# Side-chain replacements in a minibinder against a Rhodobacterales DUF3572 family protein

The target, a DUF3572 family protein or possibly one domain of it: MSYTQESAEVIALQALGWLAGDEELLPVFQGSSGASEADLRAGASDAVFLASVLDFIMMDDAWVVRCCDHLKIEYASLMMARQCLPGGAQVNWT

The starting binder, 63 residues long: HRSRAFRRAEREIRAYVRELRRNPGGAPRIDLKLARVTREAARQLDSRDFLDILRFWDRVLNP

Structure prediction before any mutation:
Amino acid sequence: MSYTQESAEVIALQALGWLAGDEELLPVFQGSSGASEADLRAGASDAVFLASVLDFIMMDDAWVVRCCDHLKIEYASLMMARQCLPGGAQVNWT
Amino acid sequence: HRSRAFRRAEREIRAYVRELRRNPGGAPRIDLKLARVTREAARQLDSRDFLDILRFWDRVLNP
């Protein structure tokens, strides 16, 4: 089973869908990131933006648990998806 | 009433979910179809309707 950026983008899109439906967390994400609704729409096809969605969720272990349980994926899969998106390899390696 | 583009996106999402349930090990092509539908919706819908499409597909994928 290999991870590609395209597969990671699909995982991040699913995470964005979960976030968009969470009435408590969506405003927190938008407030902290400054993302408007238009930015969410444009960002759905932007790998950098999708990475920021995962970064937000990964700020809190409870949010990771809730998201992954909802999407029915392993917690490691969310982390691996982040590593395959822009900035994942660069943050700790350079 | 939602636009024609919105109803098209809904129909494609329902078809995707039907196919995924029929083939739970889902080929990468099925996953790419969802990404394609989402990107097409982003191009054709205003931001509010786009967010409603995201919420719709999340609800039907993960009931």

The site was mostly helical. Binder helix 2 ran along target Glu6, Glu9, Val10 and Leu13 and reached target Arg41. Binder helix 3 covered the target's largely nonpolar stretch from Leu13 to Ala20, with target Glu37 and Arg41 at one end and target His70 at the other.

Every structure and effect described here came from computational prediction of the interface, and none was measured. Each step was made on the best design so far, the baseline, and compared with it.

## Step 1: p.Arg39Gln

The predicted effect of p.Arg39Gln on binding was negative. On binder helix 2, Arg39 had formed a salt bridge with target Glu9. Glutamine instead hydrogen-bonded to the backbone of target Ala44 and lay against Ser45, which apparently did not repay the lost charge pair.

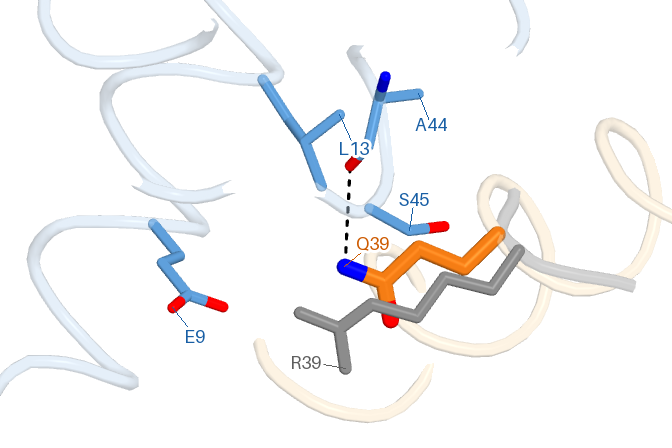
The p.Arg39Gln replacement, with the old side chain gray, the new one orange, and target Glu9, Leu13, Ala44 and Ser45 blue. Each close-up shows one of several predicted models, with close polar atoms joined by dashes; a bond that most other predictions lack is treated as absent in the text.

## Step 2: p.Leu45Tyr

With p.Leu45Tyr, the computed verdict for binding was impairment. This binder loop position went from grazing target Arg41 to making a backbone hydrogen bond with it. However, binder Trp57 lost its packing against target Leu13 and Gln14, which may have cost more.

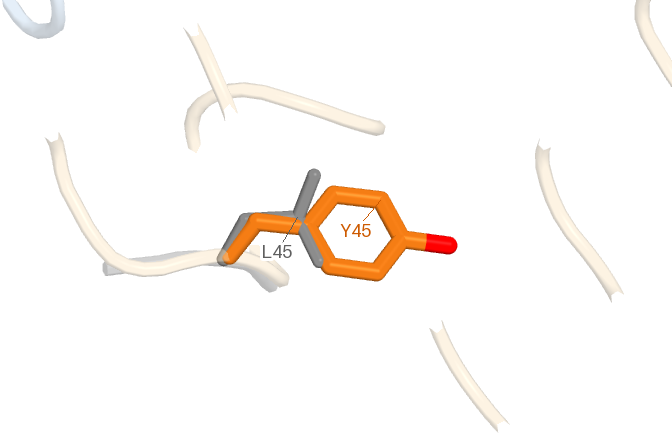
The p.Leu45Tyr replacement, with no target residue close enough to draw.

## Step 3: p.Leu51Tyr

After p.Leu51Tyr, the complex was predicted to form far less readily. Leucine on binder helix 3 had rested against target Glu37 and Leu40, and the variant could not be placed reliably. An aromatic ring was perhaps too bulky for that space.

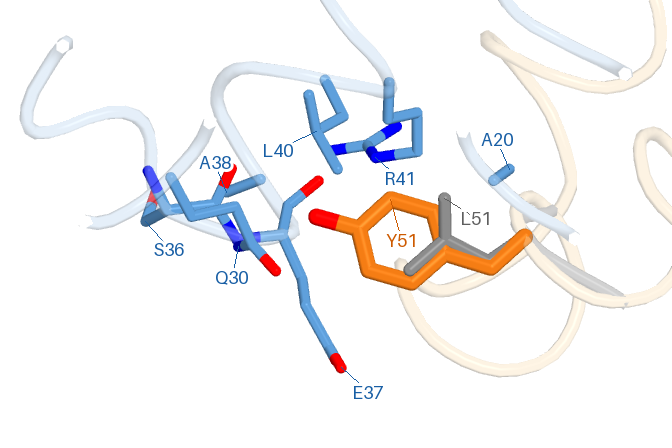
The p.Leu51Tyr variant laid onto the earlier pose, near target Ala20, Glu37, Leu40 and Arg41.

## Step 4: p.Leu51Arg and p.Asp58Leu

The modelled effect of p.Leu51Arg with p.Asp58Leu was strongly negative, and no dependable binding mode emerged. The pair put a charge at a packing position on binder helix 3 and removed the carboxylate that hydrogen-bonded to target His70. Either could have been responsible.

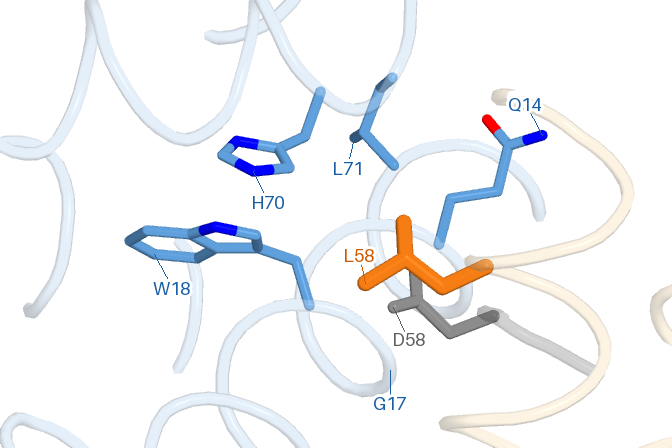
The p.Asp58Leu replacement with target Gln14, Gly17, Trp18, His70 and Leu71.

## Step 5: p.Asp46Val

For p.Asp46Val, the prediction was impaired binding. Both side chains in this binder loop only brushed target Arg41, so the contacts did not explain the loss.

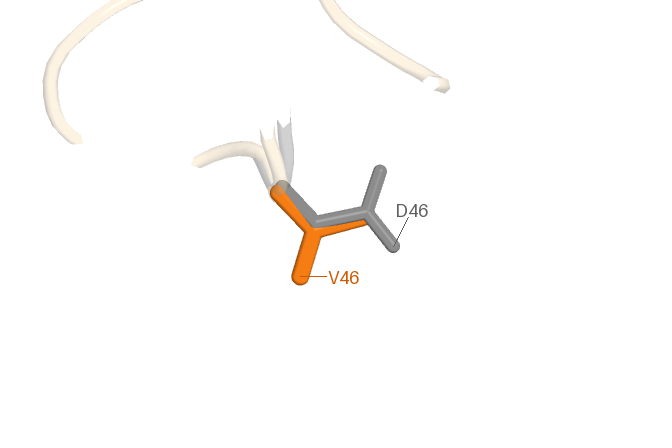
The p.Asp46Val replacement, with no target residue within drawing range.

## Step 6: p.Ala35Met and p.Ser47Asp

With p.Ala35Met and p.Ser47Asp, the complex was expected to form more readily, and both entered the baseline. On binder helix 2, alanine had scarcely reached the target, whereas methionine lay across its Glu9, Val10 and Leu13. On helix 3, aspartate turned serine's hydrogen bond to target Arg41 into a salt bridge and added contact with target Ala38, although binder Leu51 lost its packing on target Leu40. Fuller packing and charge pairing were both plausible contributors, but their shares could not be separated.

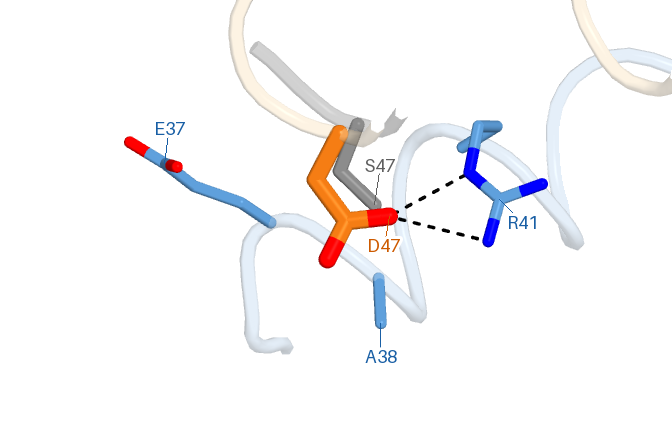
The p.Ser47Asp replacement with target Glu37, Ala38 and Arg41.

## Step 7: p.Arg48Glu and p.Asp58His

Together, p.Arg48Glu and p.Asp58His had a negative effect on predicted binding. Histidine kept a hydrogen bond to target His70 and added bonds to the target backbone at Gly17 and Trp18. But binder Glu48 brought a like charge near target Glu37, and packing on target Ala20 and Leu71 diminished. Repulsion or poorer seating of helix 3 may have outweighed the new bonds.

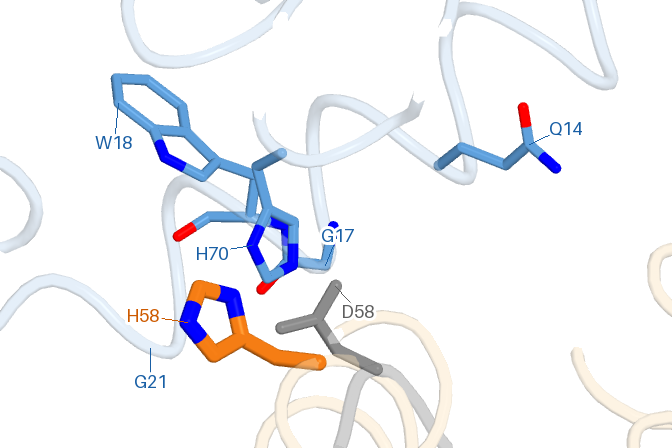
The p.Asp58His replacement with target Gly17, Trp18, Gly21 and His70.

## Step 8: p.Asp58Glu

The computed verdict on p.Asp58Glu was weaker binding. Glutamate still touched target His70, but lost the hydrogen bond to it and the packing against target Gly17. Since the charge was unchanged, aspartate's shorter reach probably mattered.

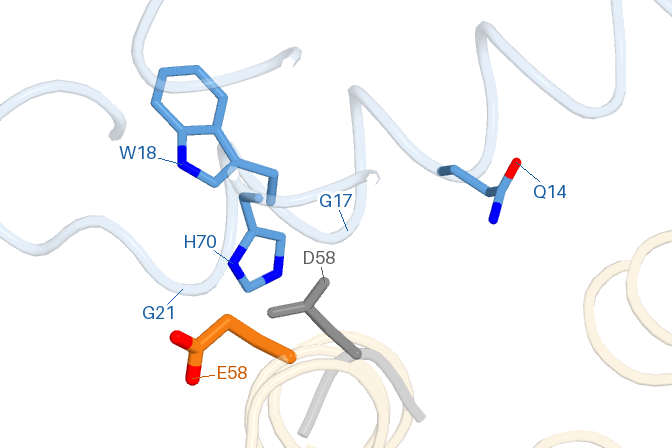
The p.Asp58Glu replacement with target Gly17, Trp18 and His70.

## Step 9: p.Arg39Gln and p.Leu51His

Given p.Arg39Gln and p.Leu51His, the complex was predicted to form much less readily, and its geometry was uncertain. In this baseline, binder Arg39 only skimmed target Ser45, while binder Leu51 sat against target Leu26 and Glu37. That made the polar ring at 51 the likelier cause, though it was not tested alone.

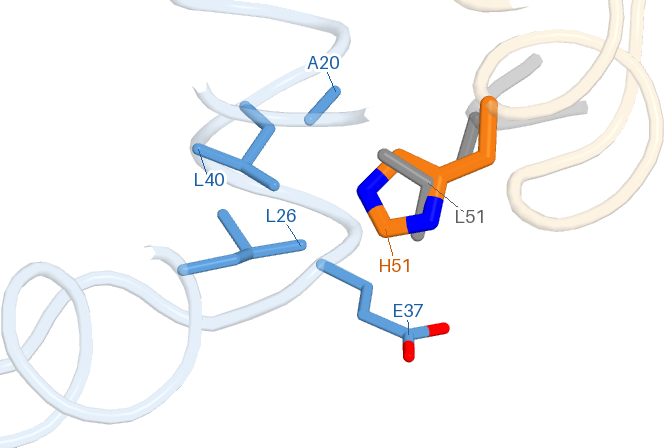
The p.Leu51His replacement with target Ala20, Leu26, Glu37 and Leu40.

## Step 10: p.Met35Tyr

The effect of p.Met35Tyr on modelled binding was negative. Tyrosine gained a hydrogen bond to target Glu9 but gave up target Leu13, and binder Leu54 came off target Ala20. Flexible methionine seemed to fit this surface better than a rigid ring.

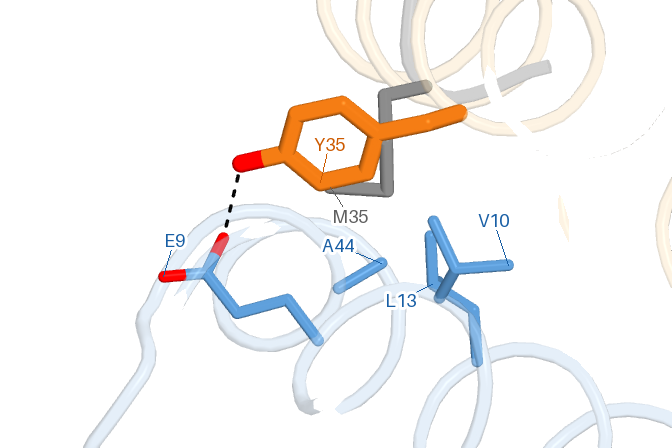
The p.Met35Tyr replacement with target Glu9, Val10, Leu13 and Ala44.

## Step 11: p.Pro28Asp

For p.Pro28Asp, the verdict was essentially no change in predicted binding, and the baseline stood. Proline, early in binder helix 2, had hardly met target Tyr3, and aspartate found no lasting partner, so there was apparently little to lose.

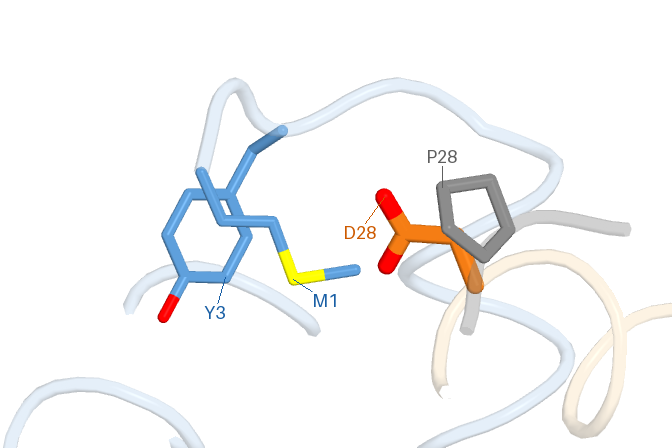
The p.Pro28Asp replacement with target Met1 and Tyr3.

## Step 12: p.Phe50Asp and p.Asp58Gln

After p.Phe50Asp and p.Asp58Gln, the complex was expected to form far less readily, with no trustworthy arrangement of the chains. Binder Phe50 had covered target Arg41 and Ala44, a job poorly suited to a small carboxylate. Glutamine may also have disturbed the bond to target His70, so neither replacement could be singled out.

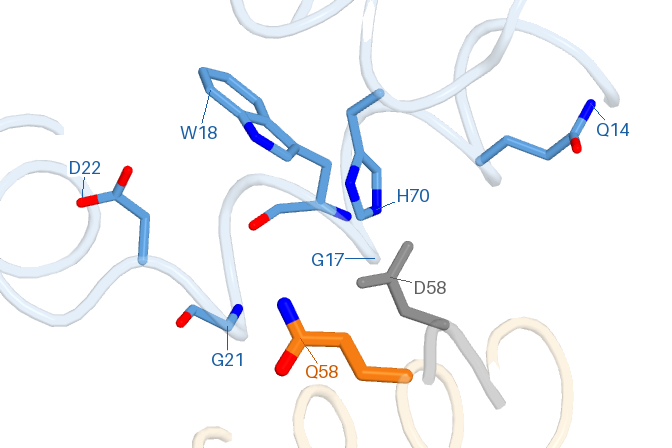
The variant carrying p.Asp58Gln laid onto the earlier pose, near target Gly17, Trp18 and His70.

## Step 13: p.Asn62Ser

The predicted effect of p.Asn62Ser was negative. In the binder's terminal loop, asparagine had leaned on target His70 and Leu71. Serine offered a hydrogen bond to His70 instead, seemingly a poor exchange for that packing.

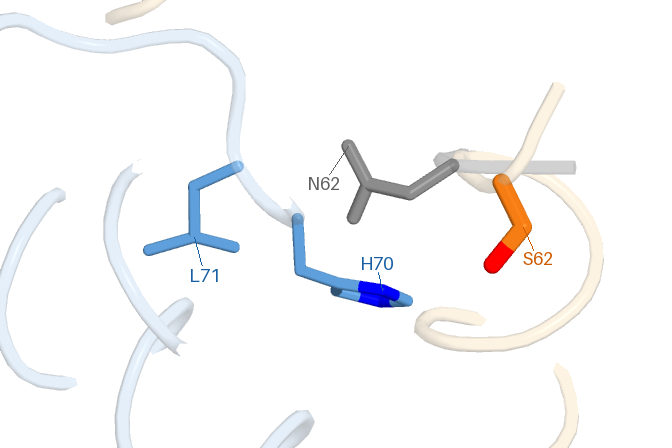
The p.Asn62Ser replacement with target His70 and Leu71.

## Step 14: p.Thr38Val

With p.Thr38Val, the computed verdict for binding was a large improvement, and the replacement joined the baseline. Threonine on binder helix 2 had touched target Leu13, whereas valine settled against target Ala44 and Ser45. Swapping a hydroxyl for a methyl probably made burial cheaper and let the helix reseat. Consistent with that, binder Pro28 reached target Thr4, and binder Asp31 met target Glu6 and hydrogen-bonded to Ser7, while binder Met35 left target Leu13.

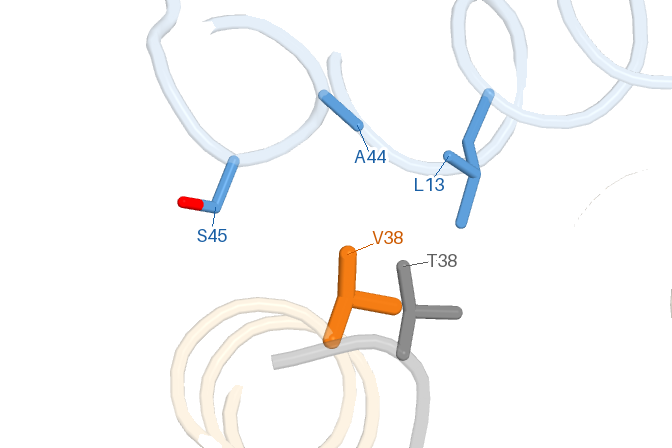
The p.Thr38Val replacement with target Leu13, Ala44 and Ser45.

## Step 15: p.Pro63Ala

With p.Pro63Ala, the complex was predicted to form much less readily. Neither residue at the binder's C terminus made a persistent target contact, leaving the result unexplained.

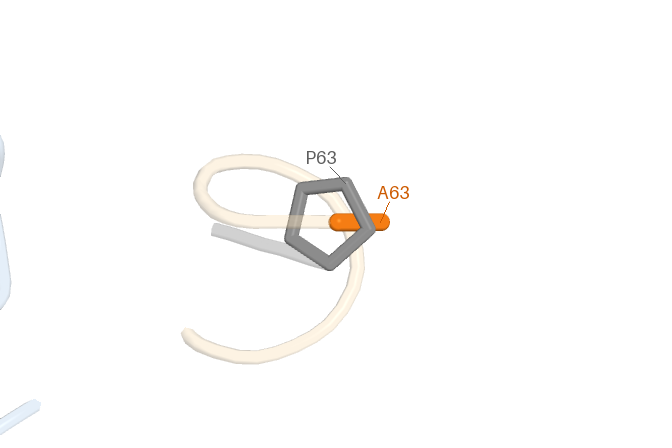
The p.Pro63Ala replacement, with no target residue near enough to show.

## Step 16: p.Arg39Gln and p.Phe56Met

The modelled effect of p.Arg39Gln with p.Phe56Met was neutral, and neither was kept. Binder Arg39 now hydrogen-bonded to the backbone of target Ser45, and glutamine made a comparable bond to target Ala44. Binder position 56 stayed off the interface. The new contacts of binder Pro28 and Asp31 disappeared, but gains included a salt bridge from binder Arg36 to target Glu6. Unlike in step 1, position 39 had no salt bridge to lose, which may explain the tolerance.

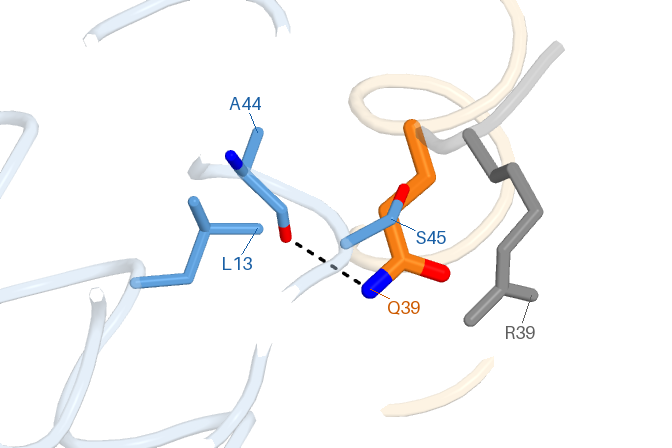
The p.Arg39Gln replacement with target Leu13, Ala44 and Ser45.

## Step 17: p.Met35Ala and p.Arg39Asn

For p.Met35Ala with p.Arg39Asn, the predicted verdict was severe impairment. Methionine had spanned target Glu9, Val10 and Ser45, of which alanine kept only Val10, and asparagine lost the bond to the target backbone. Binder Pro28 and Asp31 also lost contacts. Shortening both side chains probably left helix 2 poorly supported.

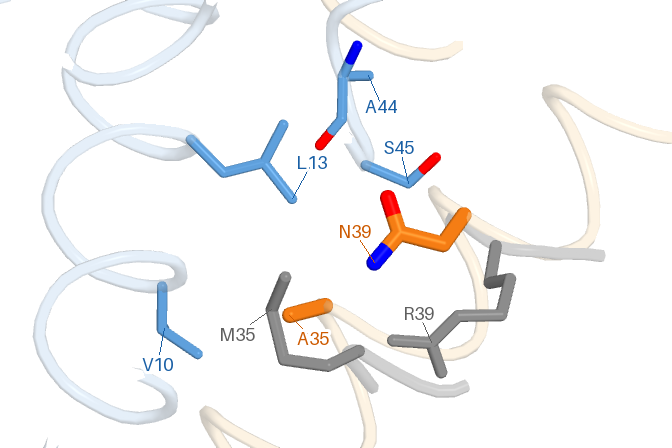
The p.Met35Ala and p.Arg39Asn replacements, with the old binder laid onto the new pose, near target Val10, Leu13, Ala44 and Ser45.

## Step 18: p.Leu51Ala

After p.Leu51Ala, the complex was expected to form far less readily. Binder Leu51 by now made only glancing contact with target Ala20, Leu26, Glu37 and Leu40, and alanine merely grazed Glu37. Binder Trp57 also lost its packing on target Val10 and its hydrogen bond to the backbone of target Leu13. Leucine may therefore have served as a spacer that positioned helix 3.

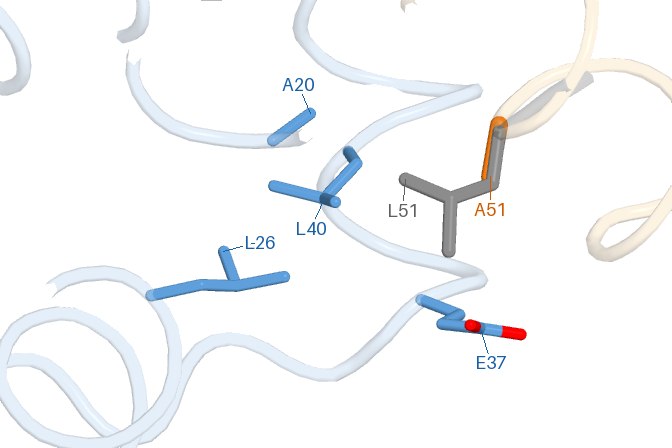
The p.Leu51Ala replacement with target Ala20, Leu26, Glu37 and Leu40.

## Step 19: p.Leu61Met

The computed effect of p.Leu61Met on binding was strongly negative. Leucine at the end of binder helix 3 had pressed against target Gln14, which methionine hardly touched, and binder Leu54 lost target Ala20. The branched side chain may have seated the helix better, although the mixed gains and losses elsewhere did not fully explain so large a drop.

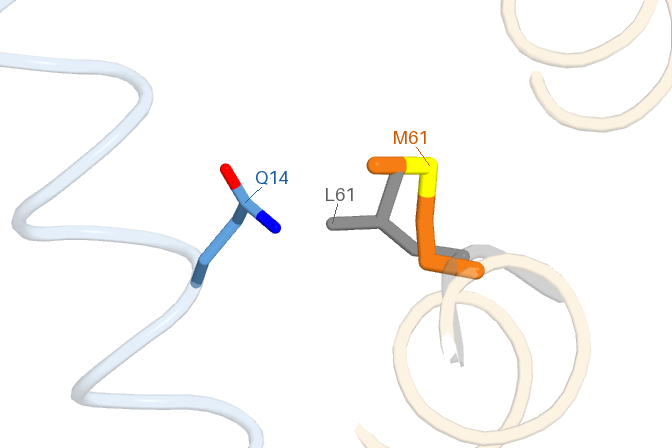
The p.Leu61Met replacement with target Gln14.

## The resulting design and what the target wants

The best design came from step 14 and carried p.Ala35Met, p.Thr38Val and p.Ser47Asp. Its predicted binding was far better than that of the starting binder, and its interface was modelled with confidence.

Its sequence: HRSRAFRRAEREIRAYVRELRRNPGGAPRIDLKLMRVVREAARQLDDRDFLDILRFWDRVLNP

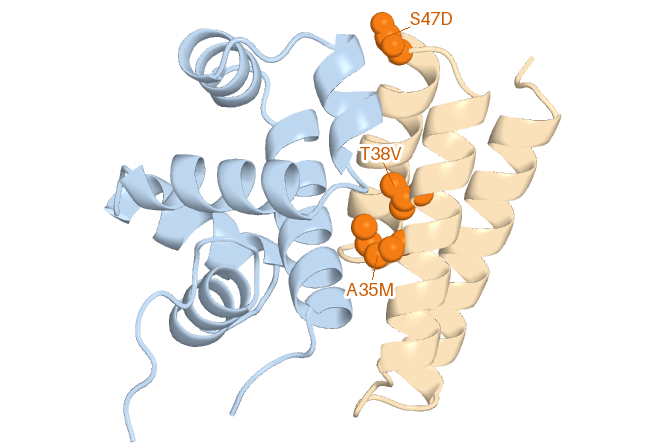
The whole final complex, with the target pale blue, the binder pale orange, and binder Met35, Val38 and Asp47 as orange spheres.

On binder helix 2, the predictions favored a small, branched, nonpolar residue at 38 against target Ala44 and Ser45, the clearest single gain. They also favored flexible methionine at 35 across target Glu9 and Val10, and a polar side chain at 39 long enough to reach the target backbone.

On binder helix 3, they favored aspartate at 47 facing target Arg41 and phenylalanine at 50, though both were varied only in pairs. Leucine was preferred at 51 and 61, and short aspartate at 58 beside target His70. Binder Leu54 and Trp57 covered the middle of the site but were never varied, and the binder's Asn62 and Pro63 were best left alone.

The predictions argued against rings at binder positions 35 and 51, shrinking 51, lengthening 58, and possibly an acid at 48 near target Glu37. A new hydrogen bond repeatedly failed to improve predicted binding when existing packing or a salt bridge was lost with it.